Q: How does a small helical binder grip a site where greasy aromatic side chains lie beside charged groups and backbone atoms that would otherwise bond to water? The target is the sulfurtransferase complex subunit TusC from Gammaproteobacteria.

Its sequence is: MKSLAIVNSSAPFSSINDRESLDMLLANASYDRPVGLFFAGDGLYQILKSTDAQLTGHKDISKSYGLLELYDIEQIYLCQQSMNERGLTAEHFLIDGQMLSQKQWFDTLSQFDQVLNF

The starting minibinder, of 66 residues, is: MRERLEKLIEAAISYYSGRMNEEQKEEARKALLKLVDSKPGVKTEKEVMEVRDEMMDIVMEIIANN

The two are predicted to dock like this:
Amino acid sequence: MKSLAIVNSSAPFSSINDRESLDMLLANASYDRPVGLFFAGDGLYQILKSTDAQLTGHKDISKSYGLLELYDIEQIYLCQQSMNERGLTAEHFLIDGQMLSQKQWFDTLSQFDQVLNF
Amino acid sequence: MRERLEKLIEAAISYYSGRMNEEQKEEARKALLKLVDSKPGVKTEKEVMEVRDEMMDIVMEIIANN
Repeated sequence: MKSLAIVNSSAPFSSINDRESLDMLLANASYDRPVGLFFAGDGLYQILKSTDAQLTGHKDISKSYGLLELYDIEQIYLCQQSMNERGLTAEHFLIDGQMLSQKQWFDTLSQFDQVLNF
Repeated sequence: MRERLEKLIEAAISYYSGRMNEEQKEEARKALLKLVDSKPGVKTEKEVMEVRDEMMDIVMEIIANN
């Protein structure tokens, strides 16, 4: 079965992209397709911890990432250079993902049969 | 081997996506495809890594010319 990598690189204010990428990921995982979820660039802001009402459109963020565990999605990757450029560390995120160096990013993504960028 | 090089294009675009607008991403994709087309004889891992390095140079040039 062909594997699918979904890359989120757009800021959370691109609300259509956020919903479309998660829906695509979960639909493919429900058919037992191997999937990987990648965050780069401003996409990292999609998974920040939030306790602020200013982000009301994100009120289901913790529930959405709980779905990743429910669907047994374990291939979750974070672009380390994007984190460094933004002053972000693993402690800033709601989910545990594997930080990938530039080389690891290319090597890991190249293992997937299909790559979709959001 | 062509398929692997094409996947590197998508990896490069995604890695630098936060530094490019949509026009630059399309410019990069076209330039990287042209690079891959110019390398029909790539066979070894070392050669693949050299193409990857060239891809990064091209993307950085597009970013710098903004």

A: It has to cover nonpolar surface while leaving polar groups with partners. All structures and binding effects here are computed, and only experiments could confirm them.

Q: What does L8M do in the binder's first helix?

A: Leu8 rests against target Phe106. The variant scores above the start and becomes the working design. Met8 only grazes the ring, while binder Arg52 gains a salt bridge to target Asp107 and nears the like-charged target Lys103. The benefit may therefore be indirect.

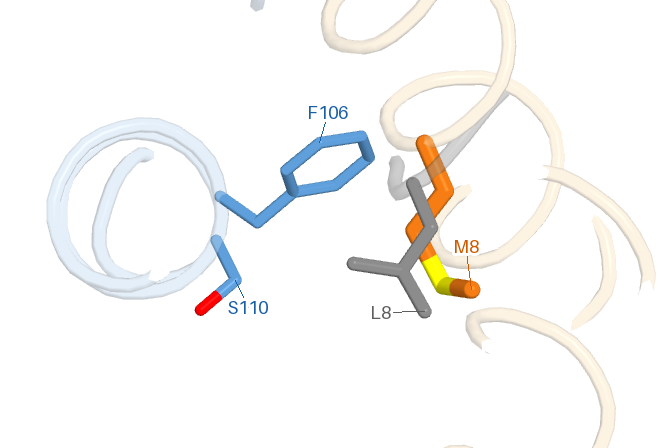
L8M beside target Phe106 and Ser110, with the old side chain gray, the new one orange and target residues blue. These views use one predicted model apiece and draw its polar contacts as dashes; a bond that most other predictions lack is treated as absent in the text.

Q: And reversing a charge with K7E?

A: Lys7 hydrogen-bonds to the backbone of target Phe112 and Asp113, in a loop, and lies against Asp113 and Val115. Computed binding drops sharply, and no reliable bound arrangement emerges. Glutamate cannot donate those bonds and is probably repelled by Asp113.

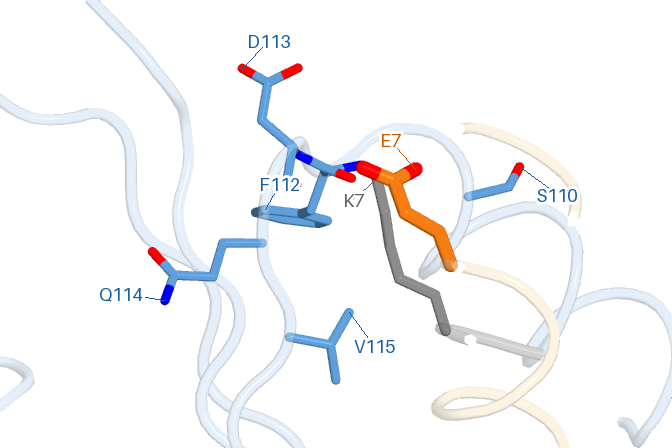
K7E near target Phe112, Asp113 and Val115.

Q: What if K7E comes with S14A?

A: Lys7 holds that loop, while Ser14, further along the helix, touches target Val7 and hydrogen-bonds to target Trp105. This variant also scores far below the working design, with no dependable placement. K7E does that alone, so we learn little about alanine.

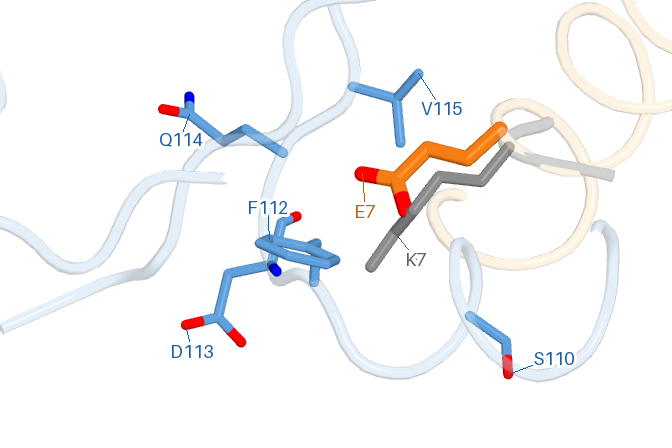
K7E near target Phe112 and Asp113, with the variant laid onto the earlier design's pose.

Q: How about E3P with A11I?

A: Both are in the first helix. Glu3 has no lasting contact, whereas Ala11 meets target Phe106 and Leu109 and bonds through its backbone to Trp105. The pair comes out ahead in the prediction and is kept. Ile11 retains the nonpolar contacts without the hydrogen bond, and Pro3 stays clear of the target. Binder Lys7 gains a bond to the backbone of target Ser110, and binder Arg52 loses its charge interactions. Isoleucine plausibly fills the hydrophobic patch better, though this variant cannot separate the substitutions.

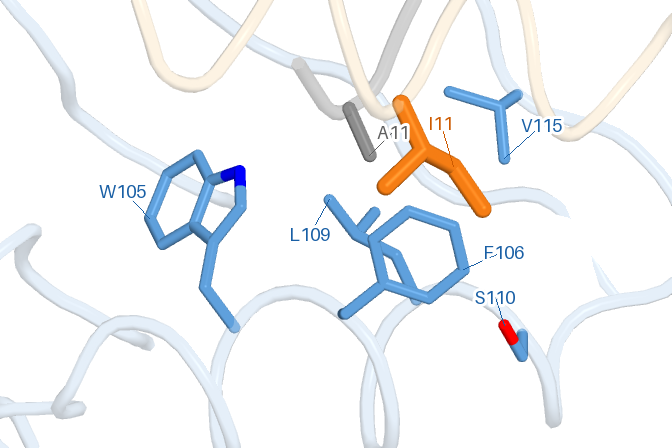
A11I among target Trp105, Phe106 and Leu109.

Q: What happens with E10S and R52I?

A: Glu10 hydrogen-bonds to target Asn117 through both backbone and side chain, and Arg52, in the third helix, leans on target Phe106. The calculation strongly disfavors the pair. Ser10 keeps only the backbone bond, and Ile52 still meets Phe106. Binder Ser17 gains a bond to target Ser9, while binder Tyr16 loses one to target Gln102. Serine may be too short to replace glutamate, but either substitution could be responsible.

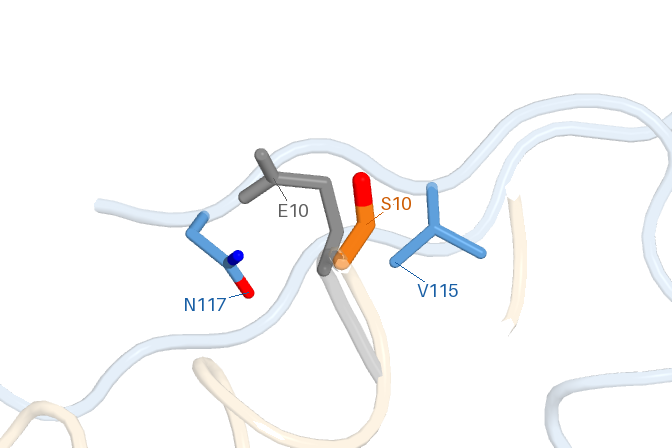
E10S beside target Val115 and Asn117.

Q: And M60E, in the third helix?

A: Met60 has no regular partner on the target. Computed binding goes up, and Glu60 joins the working design. It has no regular partner either, though binder Tyr15 now reaches target Phe106 and binder Tyr16 loses its bond to target Gln102. The contacts do not clearly explain the gain.

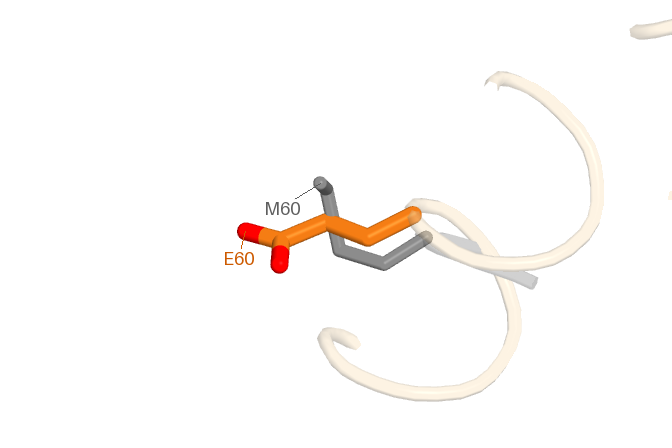
M60E, with no target residue close enough to be drawn.

Q: What does R52W do?

A: Arg52 lies against target Phe106. The variant underperforms badly in silico and cannot be placed with confidence. A broad, rigid indole may not fit where a flexible arginine does.

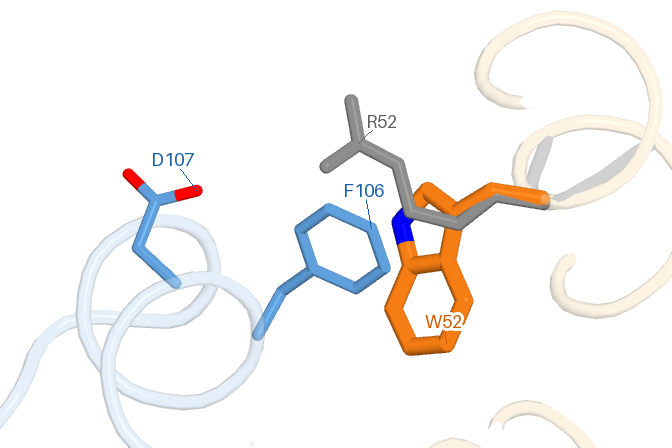
R52W near target Phe106 and Asp107.

Q: What about S14I with S17A?

A: Ser14 contacts target Val7 and bonds to Trp105, while Ser17, also in the first helix, brushes target Ser9, Ala40 and Gly41. The pair comes out far behind in the prediction. Ile14 touches target Asn117 instead, Ala17 loses contact, and binder Glu10 gives up its bonds to Asn117. Binder Tyr16 and Glu60 gain bonds to target Gln102, and binder Arg52 nears target Lys103. Ile14 may be crowded, one helical turn from Ile11.

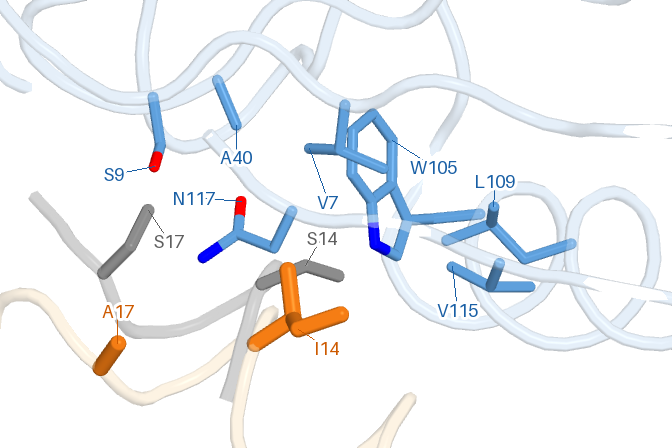
S14I and S17A with target Val7, Ser9, Trp105 and Asn117.

Q: And S14I with K30R?

A: Ser14 has those same partners, and Lys30, in the second helix, has none. Computed binding falls steeply. Ile14 reaches target Val7 and Asn117, and Arg30 stays unengaged. Among other shifts, the serine's bond to target Trp105 and binder Glu10's bonds to Asn117 vanish again, which suggests that the shared substitution is responsible.

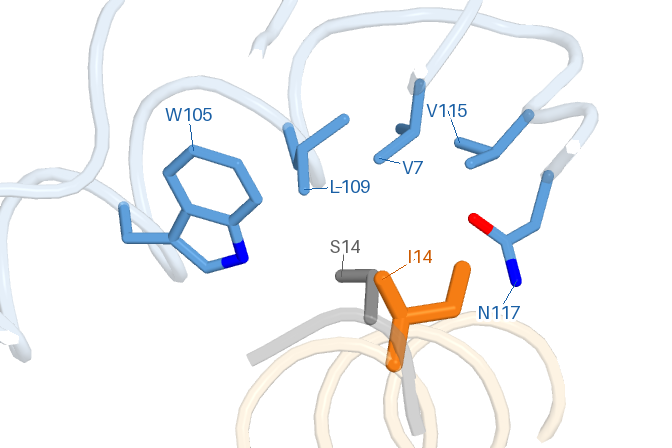
S14I among target Val7, Trp105 and Asn117.

Q: How does S14I fare with K43R?

A: Ser14 again starts against target Val7 and Trp105, while Lys43 is in a loop off the interface. The variant scores far below the working design, with no trustworthy structure for reading contacts. Isoleucine at binder position 14 seems poorly tolerated in this background.

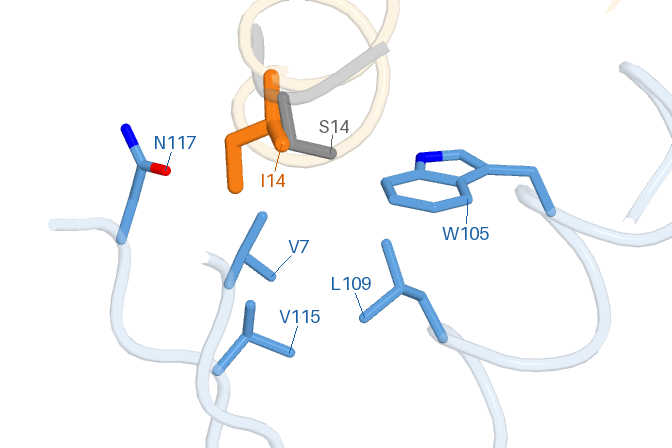
S14I with target Val7, Trp105 and Leu109.

Q: What about S17G alone?

A: Ser17 skims target Ser9, Ala40 and Gly41. The calculation disfavors the substitution, though less heavily. Gly17 just reaches Ser9, and binder Tyr15 leaves target Phe106. Glycine's flexibility may loosen the helix.

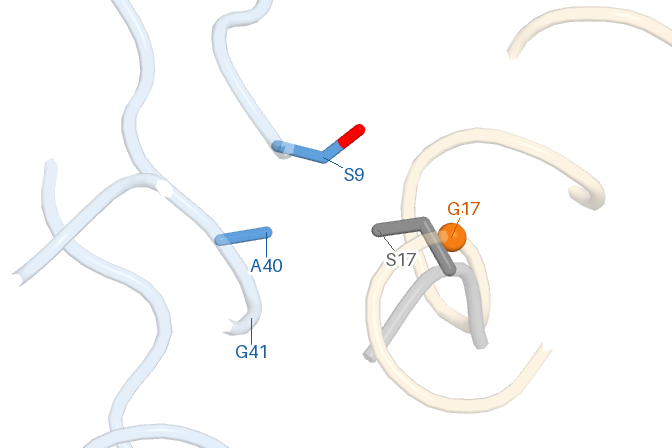
S17G near target Ser9, Ala40 and Gly41.

Q: What does the reversion I11A show?

A: Ile11 sits against target Phe106 and Leu109. Computed binding goes down a long way, so isoleucine stays. Ala11 keeps both contacts and regains its backbone bond to target Trp105, and binder Met8 settles on Phe106. However, binder Lys7 stops resting on target Ser110, binder Ser14 leaves target Val7, and binder Glu10 loses its backbone bond to target Asn117. Bulk here appears to help seat the helix, supporting A11I as the useful half of the earlier pair.

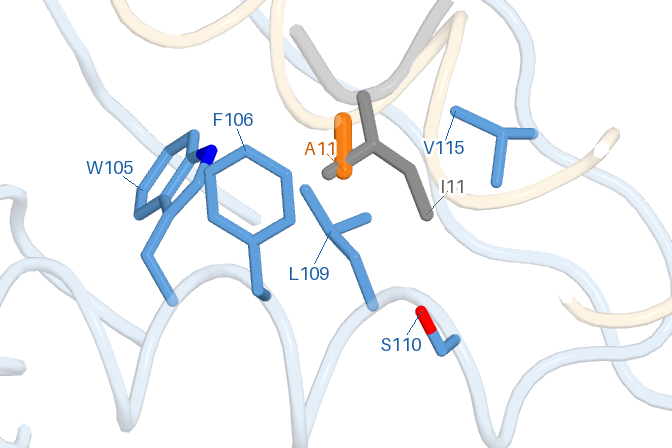
I11A among target Trp105, Phe106 and Leu109.

Q: And K7G with A12F?

A: Lys7 now bonds to the backbone of target Ser110 and Phe112 and touches Val115, while Ala12 meets target Phe106. The pair underperforms greatly in silico. Gly7 holds nothing, Phe12 still meets Phe106, and binder Ser14 loses its bond to target Trp105, although binder Tyr16 gains one to target Gln102. Losing lysine is a likely cause, given K7E, but the bulky phenylalanine may contribute.

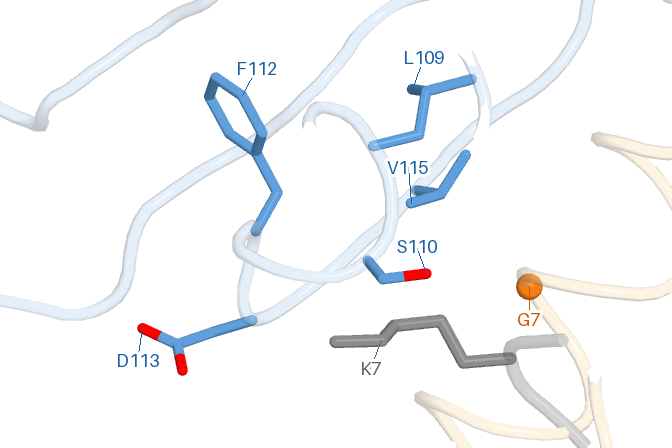
K7G near target Ser110, Phe112 and Val115.

Q: How about K43R with E61A?

A: Neither the loop's Lys43 nor the third helix's Glu61 engages the target. The variant scores about level and is not carried forward. The new residues also stay out of contact, and a salt bridge from binder Arg19 to target Glu85 brings no evident benefit. K43R thus seems an unlikely cause of the earlier loss with S14I.

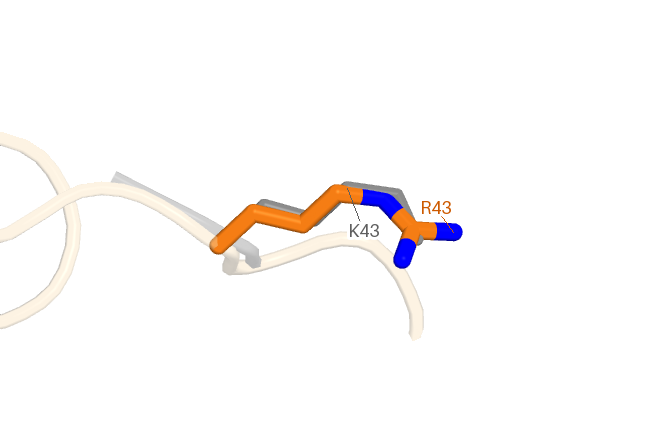
K43R, with no target residue near enough to be drawn.

Q: What does I13M do?

A: Ile13, in the first helix, lightly touches target Asn117. The variant outperforms the working design in silico and replaces it. Met13 makes no persistent contact, but binder Tyr16 bonds to target Gln102 and binder Arg19 pairs with target Glu85. Both interactions also appear in variants that do not improve, so the reason is unclear.

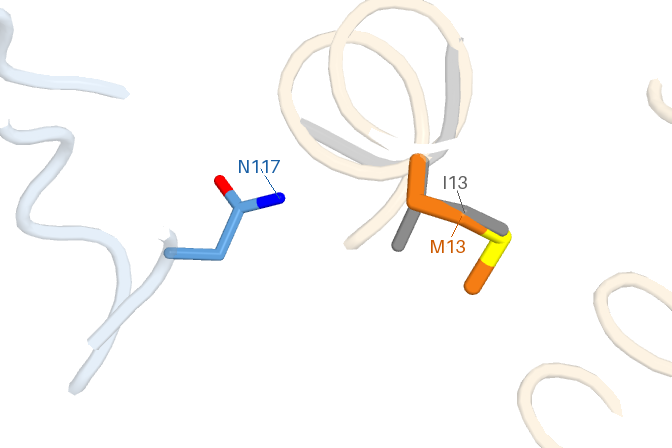
I13M beside target Asn117.

Q: And I11A together with S14I?

A: Ile11 contacts target Phe106, Leu109 and Ser110, and Ser14 still meets target Val7 and bonds to Trp105. The pair comes out ahead in the prediction and is kept. Ala11 regains its backbone bond to Trp105 while retaining Phe106 and Leu109, and Ile14 nestles against target Val7, Trp105 and Asn117. Binder Arg4 gains bonds to target Asp107 and Ser110, while binder Lys7 and Glu10 give up some contacts.

Each substitution features in large losses earlier, so they probably depend on each other. Positions 11 and 14 share a helix face, where one isoleucine may fill the space and two overcrowd it. Met13 is also new since those variants and could play a part.

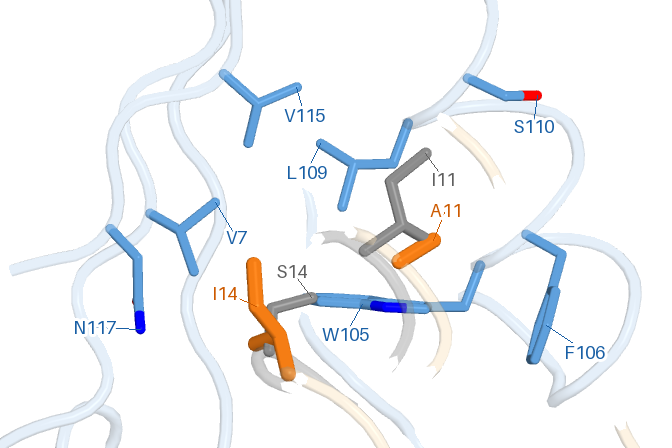
I11A and S14I among target Val7, Trp105, Phe106, Leu109 and Asn117.

Q: Which design is best overall?

A: This last one, which carries E3P, L8M, I13M, S14I and M60E. It scores far above the start, and its interface is predicted with confidence.

Its sequence is: MRPRLEKMIEAAMIYYSGRMNEEQKEEARKALLKLVDSKPGVKTEKEVMEVRDEMMDIVEEIIANN

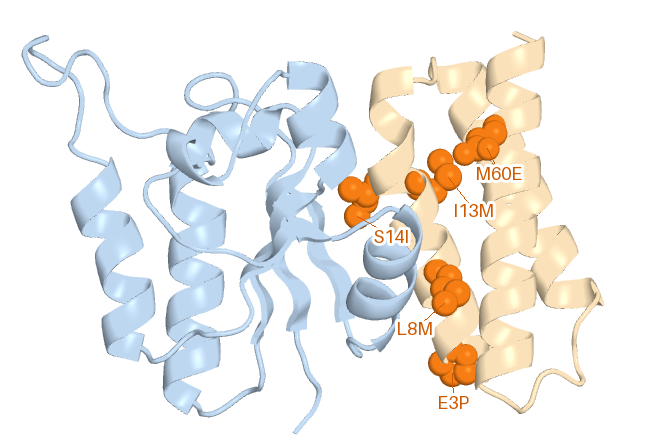
The whole final complex, with the target pale blue, the binder pale orange and side chains that differ from the start as orange spheres.

Q: So what does this target want from a binder?

A: The predictions favor a helix that covers target Trp105, Phe106 and Leu109 with nonpolar surface, here from binder Met8, Ala11, Ala12, Ile14 and Tyr15. They favor isoleucine at either position 11 or 14, with a small residue at the other. From the third helix, the long, flexible Arg52 and Met56 also close over target Phe106.

Around that patch, the favored design offers polar partners. Binder Lys7 bonds to the target's loop backbone at Asp113, binder Arg4 and Arg52 engage target Asp107, and binder Tyr16 and Glu60 bond to target Gln102. Of these, lysine at 7 and arginine at 52 have the clearest support against replacement.

The calculation disfavors glutamate at binder position 7, tryptophan at 52, glycine at 17, and having both 11 and 14 small or, apparently, both bulky. It also disfavors K7G with A12F and E10S with R52I, though only as pairs. Neighbors on a helix face are best judged together, because a substitution that lowers computed binding alone can belong to a pair that raises it.